Researcher: The surface in question is a patch of helix, loop and short strand on a Bosea protein containing an RNA polymerase alpha subunit C-terminal domain. A nanobody covers it.

The target sequence is: MPHRLPRVARNVLLHGRYAHVGGRSLKQRGQKLSEIAAAYSLGELLEEPGIGLTRAREIEAWLNLQGLGLRPAVPIAMTASAPANLGG

The starting nanobody is: QVQLVESGGGLVQAGGSLRLSCAASGSISNVQMMGWYRQAPGKQRELVAAITASGKTNYADSVKGRFTISRDNAKNTVYLQMNSLKPGDTAVYYCNLEMRRGGIDLEYWGQGTQVTVSS

Predicted complex (target, then binder):
Amino acid sequence: MPHRLPRVARNVLLHGRYAHVGGRSLKQRGQKLSEIAAAYSLGELLEEPGIGLTRAREIEAWLNLQGLGLRPAVPIAMTASAPANLGG
Amino acid sequence: QVQLVESGGGLVQAGGSLRLSCAASGSISNVQMMGWYRQAPGKQRELVAAITASGKTNYADSVKGRFTISRDNAKNTVYLQMNSLKPGDTAVYYCNLEMRRGGIDLEYWGQGTQVTVSS
């Protein structure tokens, strides 16, 4: 079953740091929520008011169902404990 | 380059406490987040606590009220105070740092420290 974003997560994307990625109007932004969400790193998303780990994971899972993800980070392994592939 | 060194793990009885430390060294700038992940045998690695650039703290539901993440910016060190430990908290705990350099997000991992909670 496809997941829908909770209202809090939707409002953050429409009004938050990367809302402009979806356009100037709320209508345009509502049509591009996945593009807005994908512009965030995890740290940036957690900065948004009302977004804790649970809501951040919900947004990420919603993106993953669409074949997308949050803004990727390049793993730099100084030790053997890090995942072998990029983005982990 | 950046190195993360975890310490403070060990064996503790249920109900006990441990404090993990993660010291970051090297060329550190523009830190987006520092956090603690854990991985128990047979489970996927999960983020249990994070502190953002602004100092906002975030916790998994399973650890809220028992774990506290904090940061000492002068030492580039993040801590995880773990109270009221349960056998289900048994895992390898990994420190993670995300920073932005030259428009690119970079992610660093420590080697991990074992926490074992006996019943």

Modeller: Every structure and binding outcome here is computed, not measured. Numbering is sequential along each chain, not by an antibody scheme. The binder's CDR2 lies against the target's helical Leu46 and Glu47, while CDR3 reaches the target's Glu44 and Arg71 and follows the strand from Val74 to Ile76. Each candidate carries replacements in the binder and is compared with the incumbent, the best design so far.

Researcher: Leu106 in CDR3 rests against the target's Ile76. Would Leu106 to Tyr be a predicted gain or loss for binding?

Modeller: A gain, and it becomes the incumbent. The tyrosine lies against the target's Val74 instead, where its broad ring may cover the hydrophobic strand better.

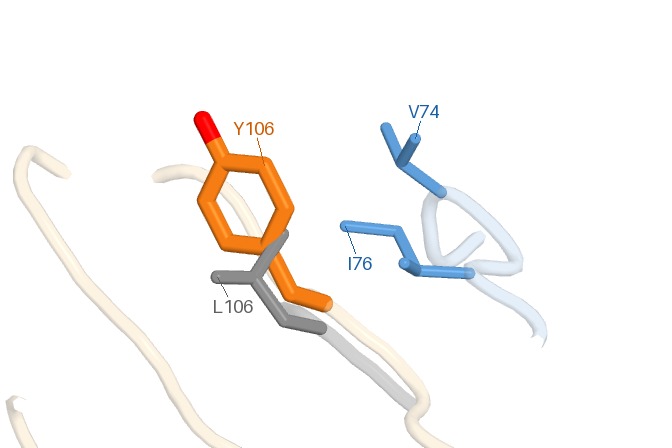
Leu106 to Tyr beside the target's Val74 and Ile76, with the old side chain gray, the new one orange and target residues blue. Dashes in these pictures mark polar contacts in a single prediction; the text goes by what most predictions agree on, which may be fewer bonds.

Researcher: Arg100 in CDR3 forms a salt bridge with the target's Glu44 and leans on its Arg71, despite their like charges. Does Arg100 to Asn weaken or strengthen predicted binding?

Modeller: It weakens it greatly. Asparagine only grazes Arg71, the salt bridge goes, and the binder's Gly103 loses its backbone hydrogen bond to Arg71. Arginine's reach and charge probably help position the loop.

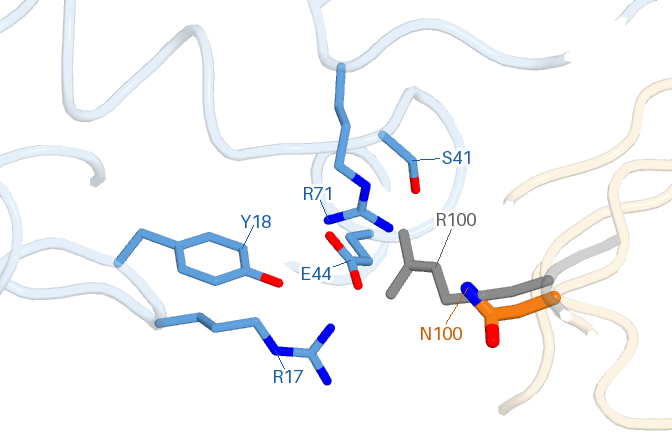
Arg100 to Asn, with the target's Glu44 and Arg71.

Researcher: In CDR2, Ser54 hydrogen-bonds to the target's Glu47, and Lys56 to the target's backbone at Leu46, Glu48 and Ile51. Is modelled binding worse or better with Ser54 to His plus Lys56 to Asn?

Modeller: Worse, most likely. Histidine keeps the backbone bond to Glu47 but loses serine's side-chain bond, and asparagine seems too short for lysine's partners. Either loss could be responsible.

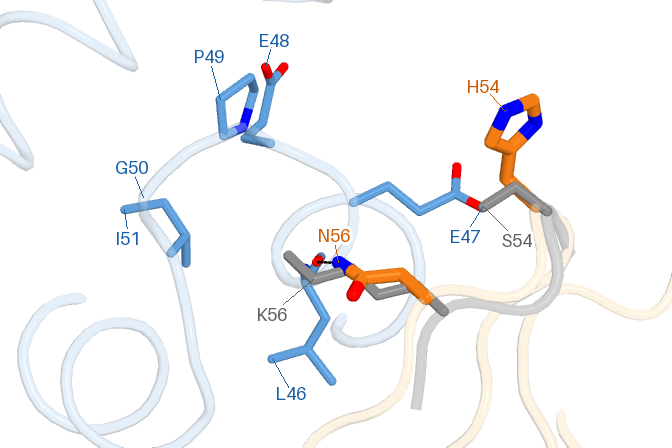
Ser54 to His and Lys56 to Asn, with the target's stretch from Leu46 to Ile51.

Researcher: Asn58 in CDR2 sits against the target's Leu46 and Leu53. Rate Asn58 to Phe as positive, negative or null for predicted affinity.

Modeller: Negative, most likely. The ring adds contact with the target's Gly52, but the binder's Lys56 trades its backbone bonds to Leu46 and Glu48 for a bond to Glu47. The extra bulk may displace that lysine.

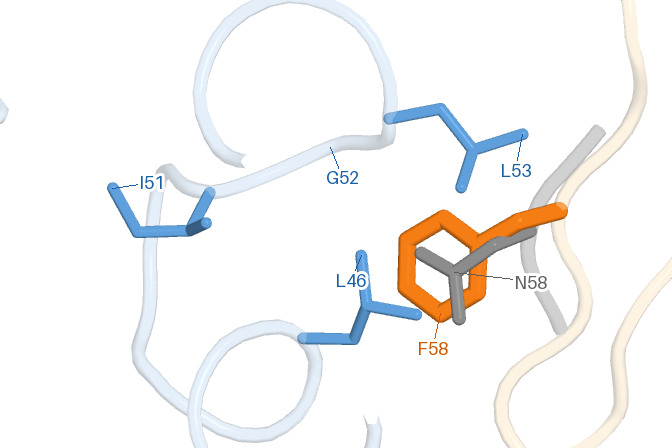
Asn58 to Phe, with the target's Leu46, Gly52 and Leu53.

Researcher: Ser54 bonds to the target's Glu47, and Tyr106 covers its Val74. With Ser54 to Phe and Tyr106 to His, is the candidate a poorer binder than the incumbent?

Modeller: Yes, it is predicted to be poorer. Phenylalanine touches Glu47 but has no hydroxyl to offer, and histidine only skims the target's Ala73 and Val74. Both changes may contribute.

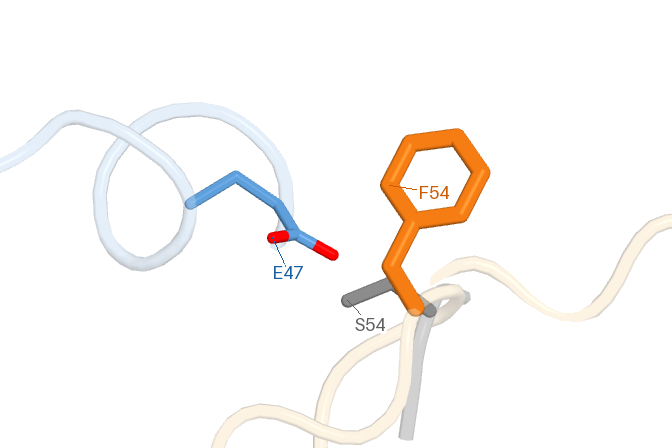
Ser54 to Phe, with the target's Glu47.

Researcher: Ala50 in CDR2 just brushes the target's Leu46. Assess whether Ala50 to Ser, with Ser54 to Lys at the Glu47 contact, is likely to gain or lose affinity.

Modeller: It is expected to lose affinity. Ser50 makes only faint contact, and Lys54 lies against Glu47 without forming a salt bridge. The missing serine hydrogen bond is a plausible cause, though it is not isolated.

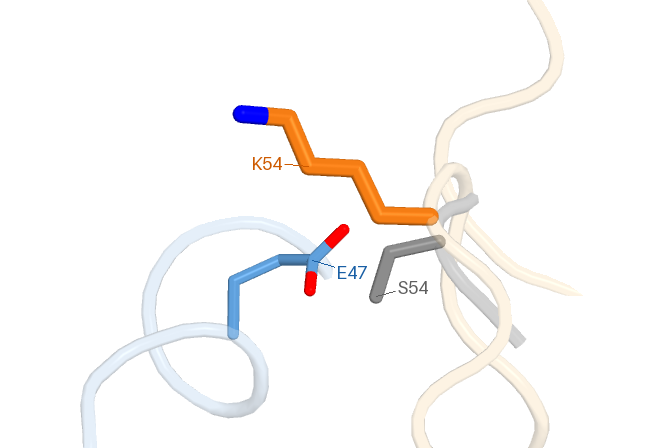
Ser54 to Lys, with the target's Glu47.

Researcher: Back at Arg100, partner of the target's Glu44, would Arg100 to Phe be a gain or a loss?

Modeller: A large predicted loss. The ring hardly reaches the target's Arg71, and both the salt bridge and the binder's Gly103 bond disappear. Bulk apparently cannot stand in for a long, charged side chain.

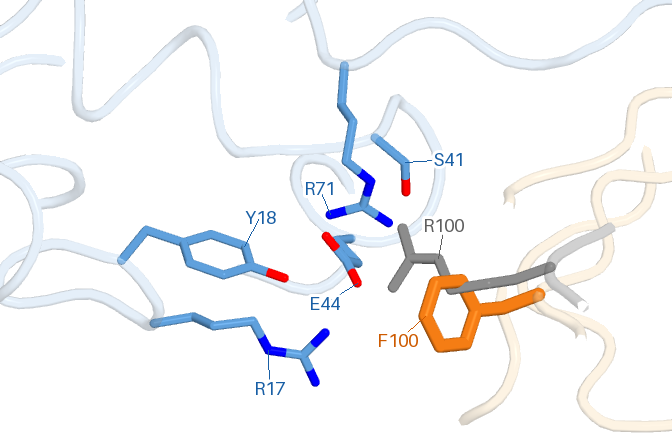
Arg100 to Phe, with the target's Glu44 and Arg71.

Researcher: Ile104 in CDR3 grazes the target's Val74, where Tyr106 rests. Does Ile104 to Leu with Tyr106 to Leu weaken or strengthen modelled binding?

Modeller: It weakens it sharply. Leu106 returns to the target's Ile76, Leu104 has no steady contact, and the binder's Arg100 and Gly103 lose their hold on Arg71. Undoing the tyrosine presumably costs something, and Leu104 may also reshape the loop.

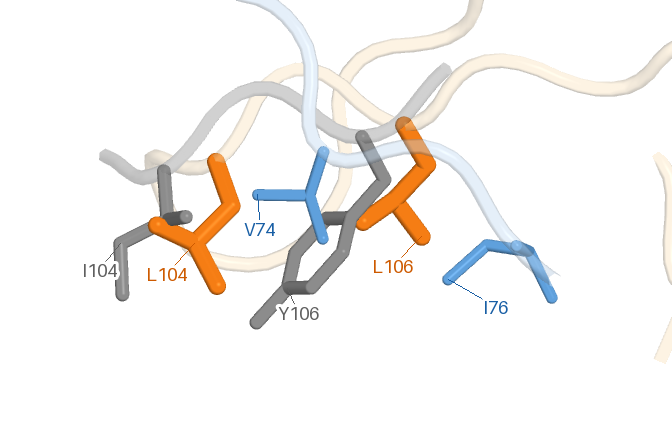
Ile104 to Leu and Tyr106 to Leu, with the target's Val74 and Ile76.

Researcher: Now pair Ile104 to Leu, near the target's Val74, with Ser54 to Lys, at its Glu47. Is predicted binding worse or better?

Modeller: Much worse, most likely. The serine's side-chain bond goes, Leu104 again lacks a steady partner, and the binder's Arg100 stops leaning on Arg71. Both candidates carrying Leu104 fall far, which suggests that isoleucine's branching supports the loop, although neither isolates it.

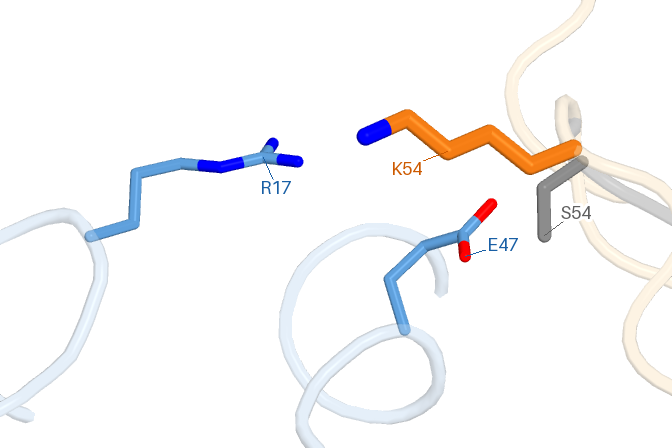
Ser54 to Lys, with the target's Arg17 and Glu47.

Researcher: Asp105 in CDR3 forms a salt bridge with the target's Arg71, touches Ala73 and pairs backbones with Val74. How does Asp105 to Lys rate for predicted affinity?

Modeller: Negative, most likely. Lysine reaches the target's Ser41 and bonds to Arg71's backbone, but the salt bridge is lost, as is the binder's Glu107 pairing with the strand. The new contacts apparently cannot repay those losses.

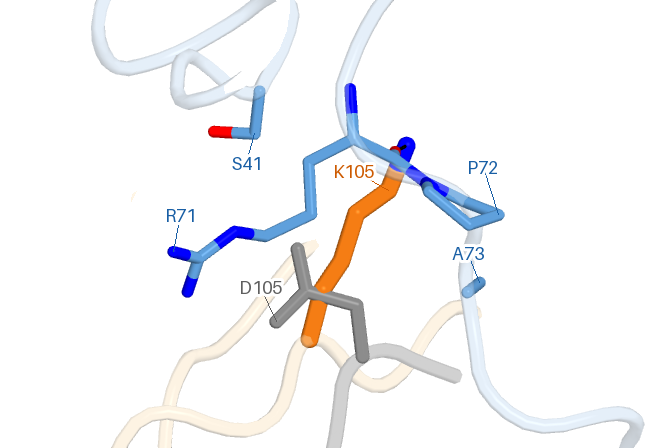
Asp105 to Lys, with the target's Ser41, Arg71 and Ala73.

Researcher: Glu98 in CDR3 hydrogen-bonds to the target's Ser41 and Gly43 backbone. Does Glu98 to His, with Asp105 to Asn at the Arg71 salt bridge, make a poorer binder?

Modeller: Yes, far poorer in the prediction. Histidine finds no steady contact. Asparagine keeps the Val74 pairing but not the salt bridge, and the binder's Gly103 also lets go of Arg71. The lost charge may matter, but the two effects cannot be separated.

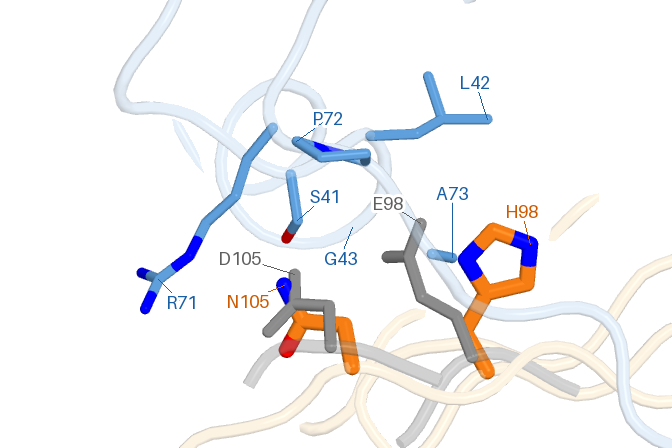
Glu98 to His and Asp105 to Asn, with the target's Ser41, Gly43 and Arg71.

Researcher: Glu107 in CDR3 pairs its backbone with the target's Val74 and Ile76. Is Glu107 to Lys likely to gain or lose affinity?

Modeller: Likely neither; predicted affinity holds, and the incumbent stays. The pairing survives, so the side chain's charge seems to matter little.

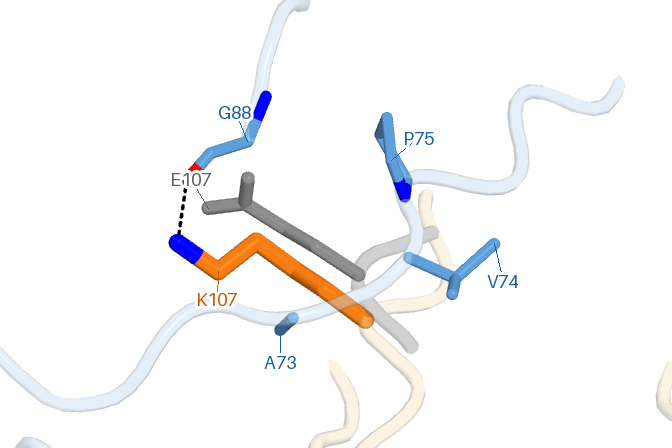
Glu107 to Lys, with the target's Ala73, Val74 and Pro75.

Researcher: Would Arg100 to Gly, removing the side chain that meets the target's Glu44 and Arg71, be a gain or a loss?

Modeller: A predicted loss, though milder than with asparagine or phenylalanine. The salt bridge and the binder's Gly103 bond vanish again. A new hydrogen bond from the binder's Gln32 to the target's Ser41 may partly compensate.

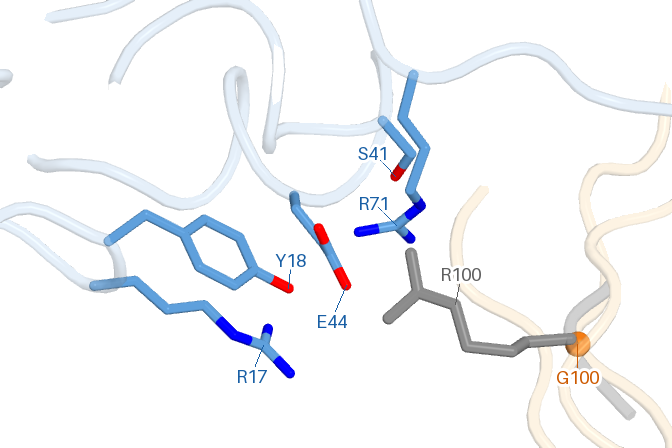
Arg100 to Gly, with the target's Ser41, Glu44 and Arg71.

Researcher: Thr52 in CDR2 nestles against the target's Leu46 and Glu47, hydrogen-bonding to the latter. Does Thr52 to Arg weaken or strengthen predicted binding?

Modeller: It weakens it severely. The complex has no reliable modelled arrangement, so there are no new contacts to read. Arginine may simply be too large here, even beside an acidic residue.

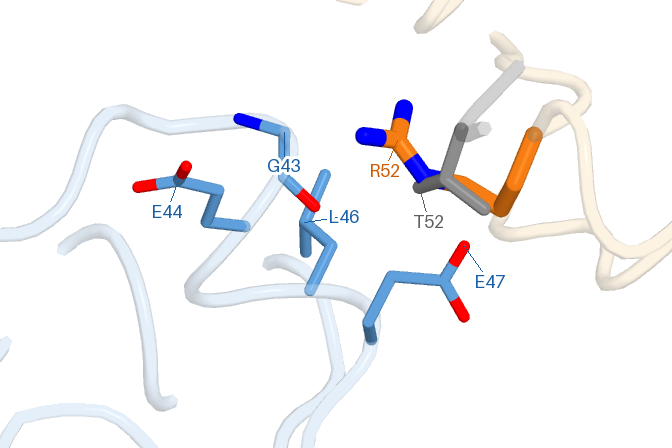
Thr52 to Arg, with the target's Leu46 and Glu47.

Researcher: Ala50 brushes the target's Leu46, and Asp105 pairs with its Arg71. Is modelled binding worse or better with Ala50 to Leu and Asp105 to Asn?

Modeller: Far worse, most likely. Leucine only skims the target's Leu42 and Leu46, while the salt bridge and the binder's Gly103 bond to Arg71 both go. That echoes the other Asn105 candidate, though Leu50 may share the blame.

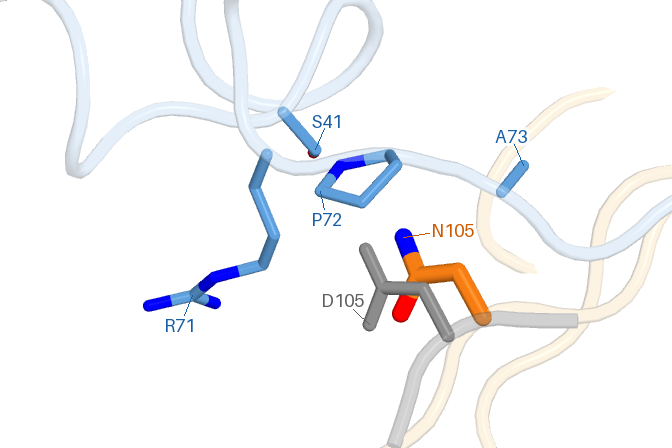
Asp105 to Asn, with the target's Arg71 and Ala73.

Researcher: Arg100 and Asp105 form salt bridges with the target's Glu44 and Arg71, respectively. Rate Arg100 to Glu plus Asp105 to Tyr for predicted affinity.

Modeller: Negative, most likely. Both bridges go, and Glu100 has no steady contact. Tyr105 spreads over the target's Ser41, Glu44, Arg71 and Ala73 and hydrogen-bonds to Glu44, which may limit the damage.

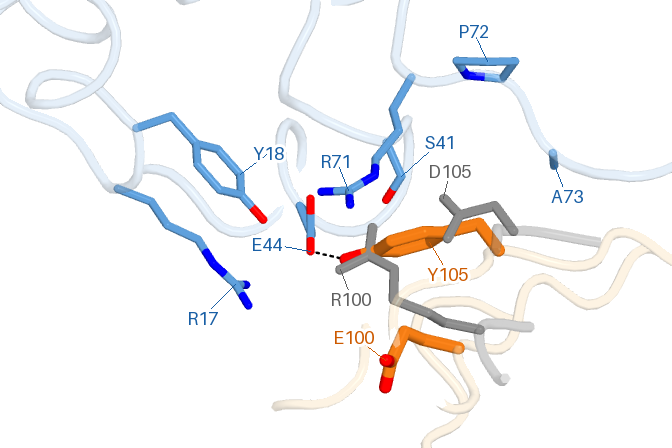
Arg100 to Glu and Asp105 to Tyr, with the target's Ser41, Glu44, Arg71 and Ala73.

Researcher: Gln32 in CDR1 lightly touches the target's Ser41, Gly43 and Glu44, and Glu98 bonds to Ser41 and Gly43. Does Gln32 to Leu with Glu98 to Leu make a poorer binder?

Modeller: No, it is predicted to be better, and becomes the incumbent. Both leucines brush Ser41 and Gly43, and Leu98 also skims the target's Leu42 and Ala73. Such light contacts do not explain the gain. Shedding polar groups that are costly to bury may help, but neither replacement can take the credit alone.

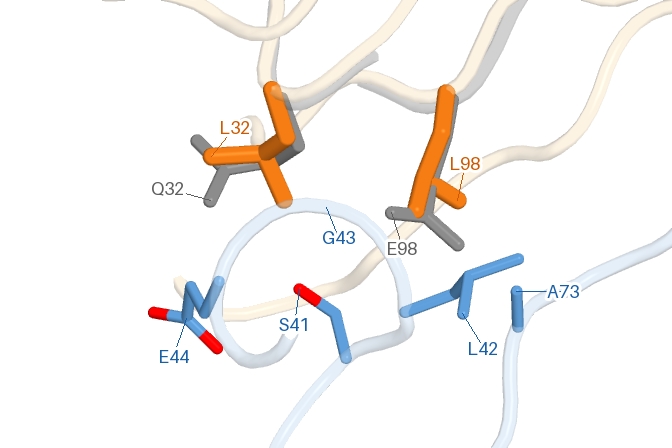
Gln32 to Leu and Glu98 to Leu, with the target's Ser41, Leu42, Gly43 and Ala73.

Researcher: Ala53 in CDR2 bonds through its backbone to the target's Glu47. Is Ala53 to Gly likely to gain or lose affinity?

Modeller: Neither; affinity is expected to hold, and the incumbent stays. Glycine makes the same bond, so the methyl group appears dispensable.

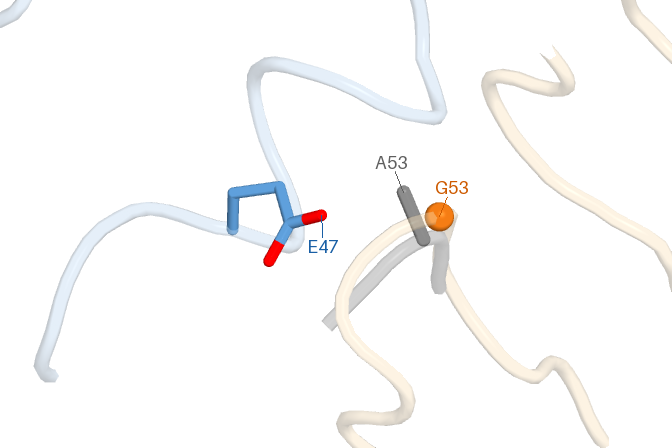
Ala53 to Gly, with the target's Glu47.

Researcher: Tyr108 in CDR3 rests on the target's Ile76. Would Tyr108 to Glu be a predicted gain or loss?

Modeller: Neither one, so the incumbent stands. Glutamate still touches Ile76, and the binder's Val2 joins it there. The ring seems unnecessary.

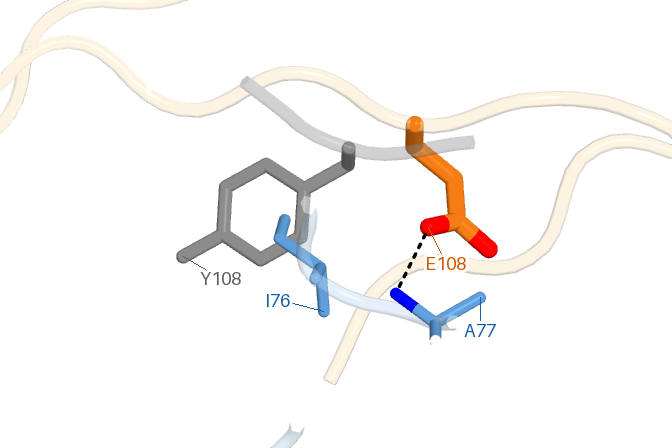
Tyr108 to Glu, with the target's Ile76 and Ala77.

Researcher: Which design is best overall?

Modeller: The one carrying Leu106 to Tyr, Gln32 to Leu and Glu98 to Leu. It is predicted to bind far better than the start, with a confidently modelled interface.

Its sequence is: QVQLVESGGGLVQAGGSLRLSCAASGSISNVLMMGWYRQAPGKQRELVAAITASGKTNYADSVKGRFTISRDNAKNTVYLQMNSLKPGDTAVYYCNLLMRRGGIDYEYWGQGTQVTVSS

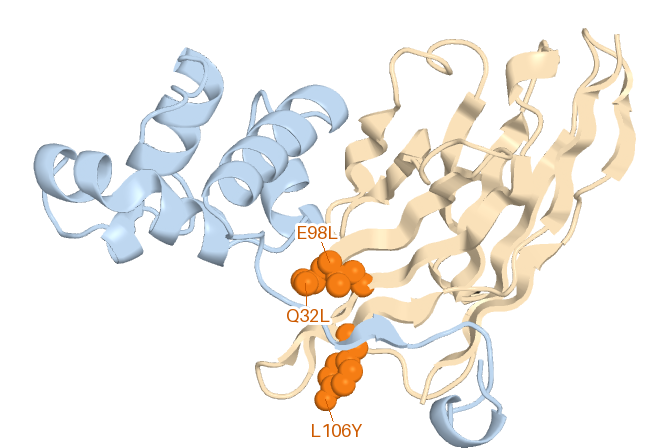
The final complex, with the target pale blue, the binder pale orange and side chains that differ from the start as orange spheres.

Researcher: What does this target want from a binder?

Modeller: Around the target's Leu46 and Glu47, the predictions favor the binder's small hydroxyl-bearing Thr52 and Ser54, the long Lys56 and the compact Asn58. Opposite the target's Glu44 and Arg71, they favor the charged Arg100 and Asp105, with Ile104 retained. Along the target's strand, they favor Tyr106 against Val74 and backbone pairing from binder positions 105, 107 and 109. Leucines at binder positions 32 and 98 are favored as a pair, while positions 53, 107 and 108 tolerate the replacements tried. The predictions argue against adding bulk in CDR2 and against giving up either salt bridge, even in exchange for broader contact.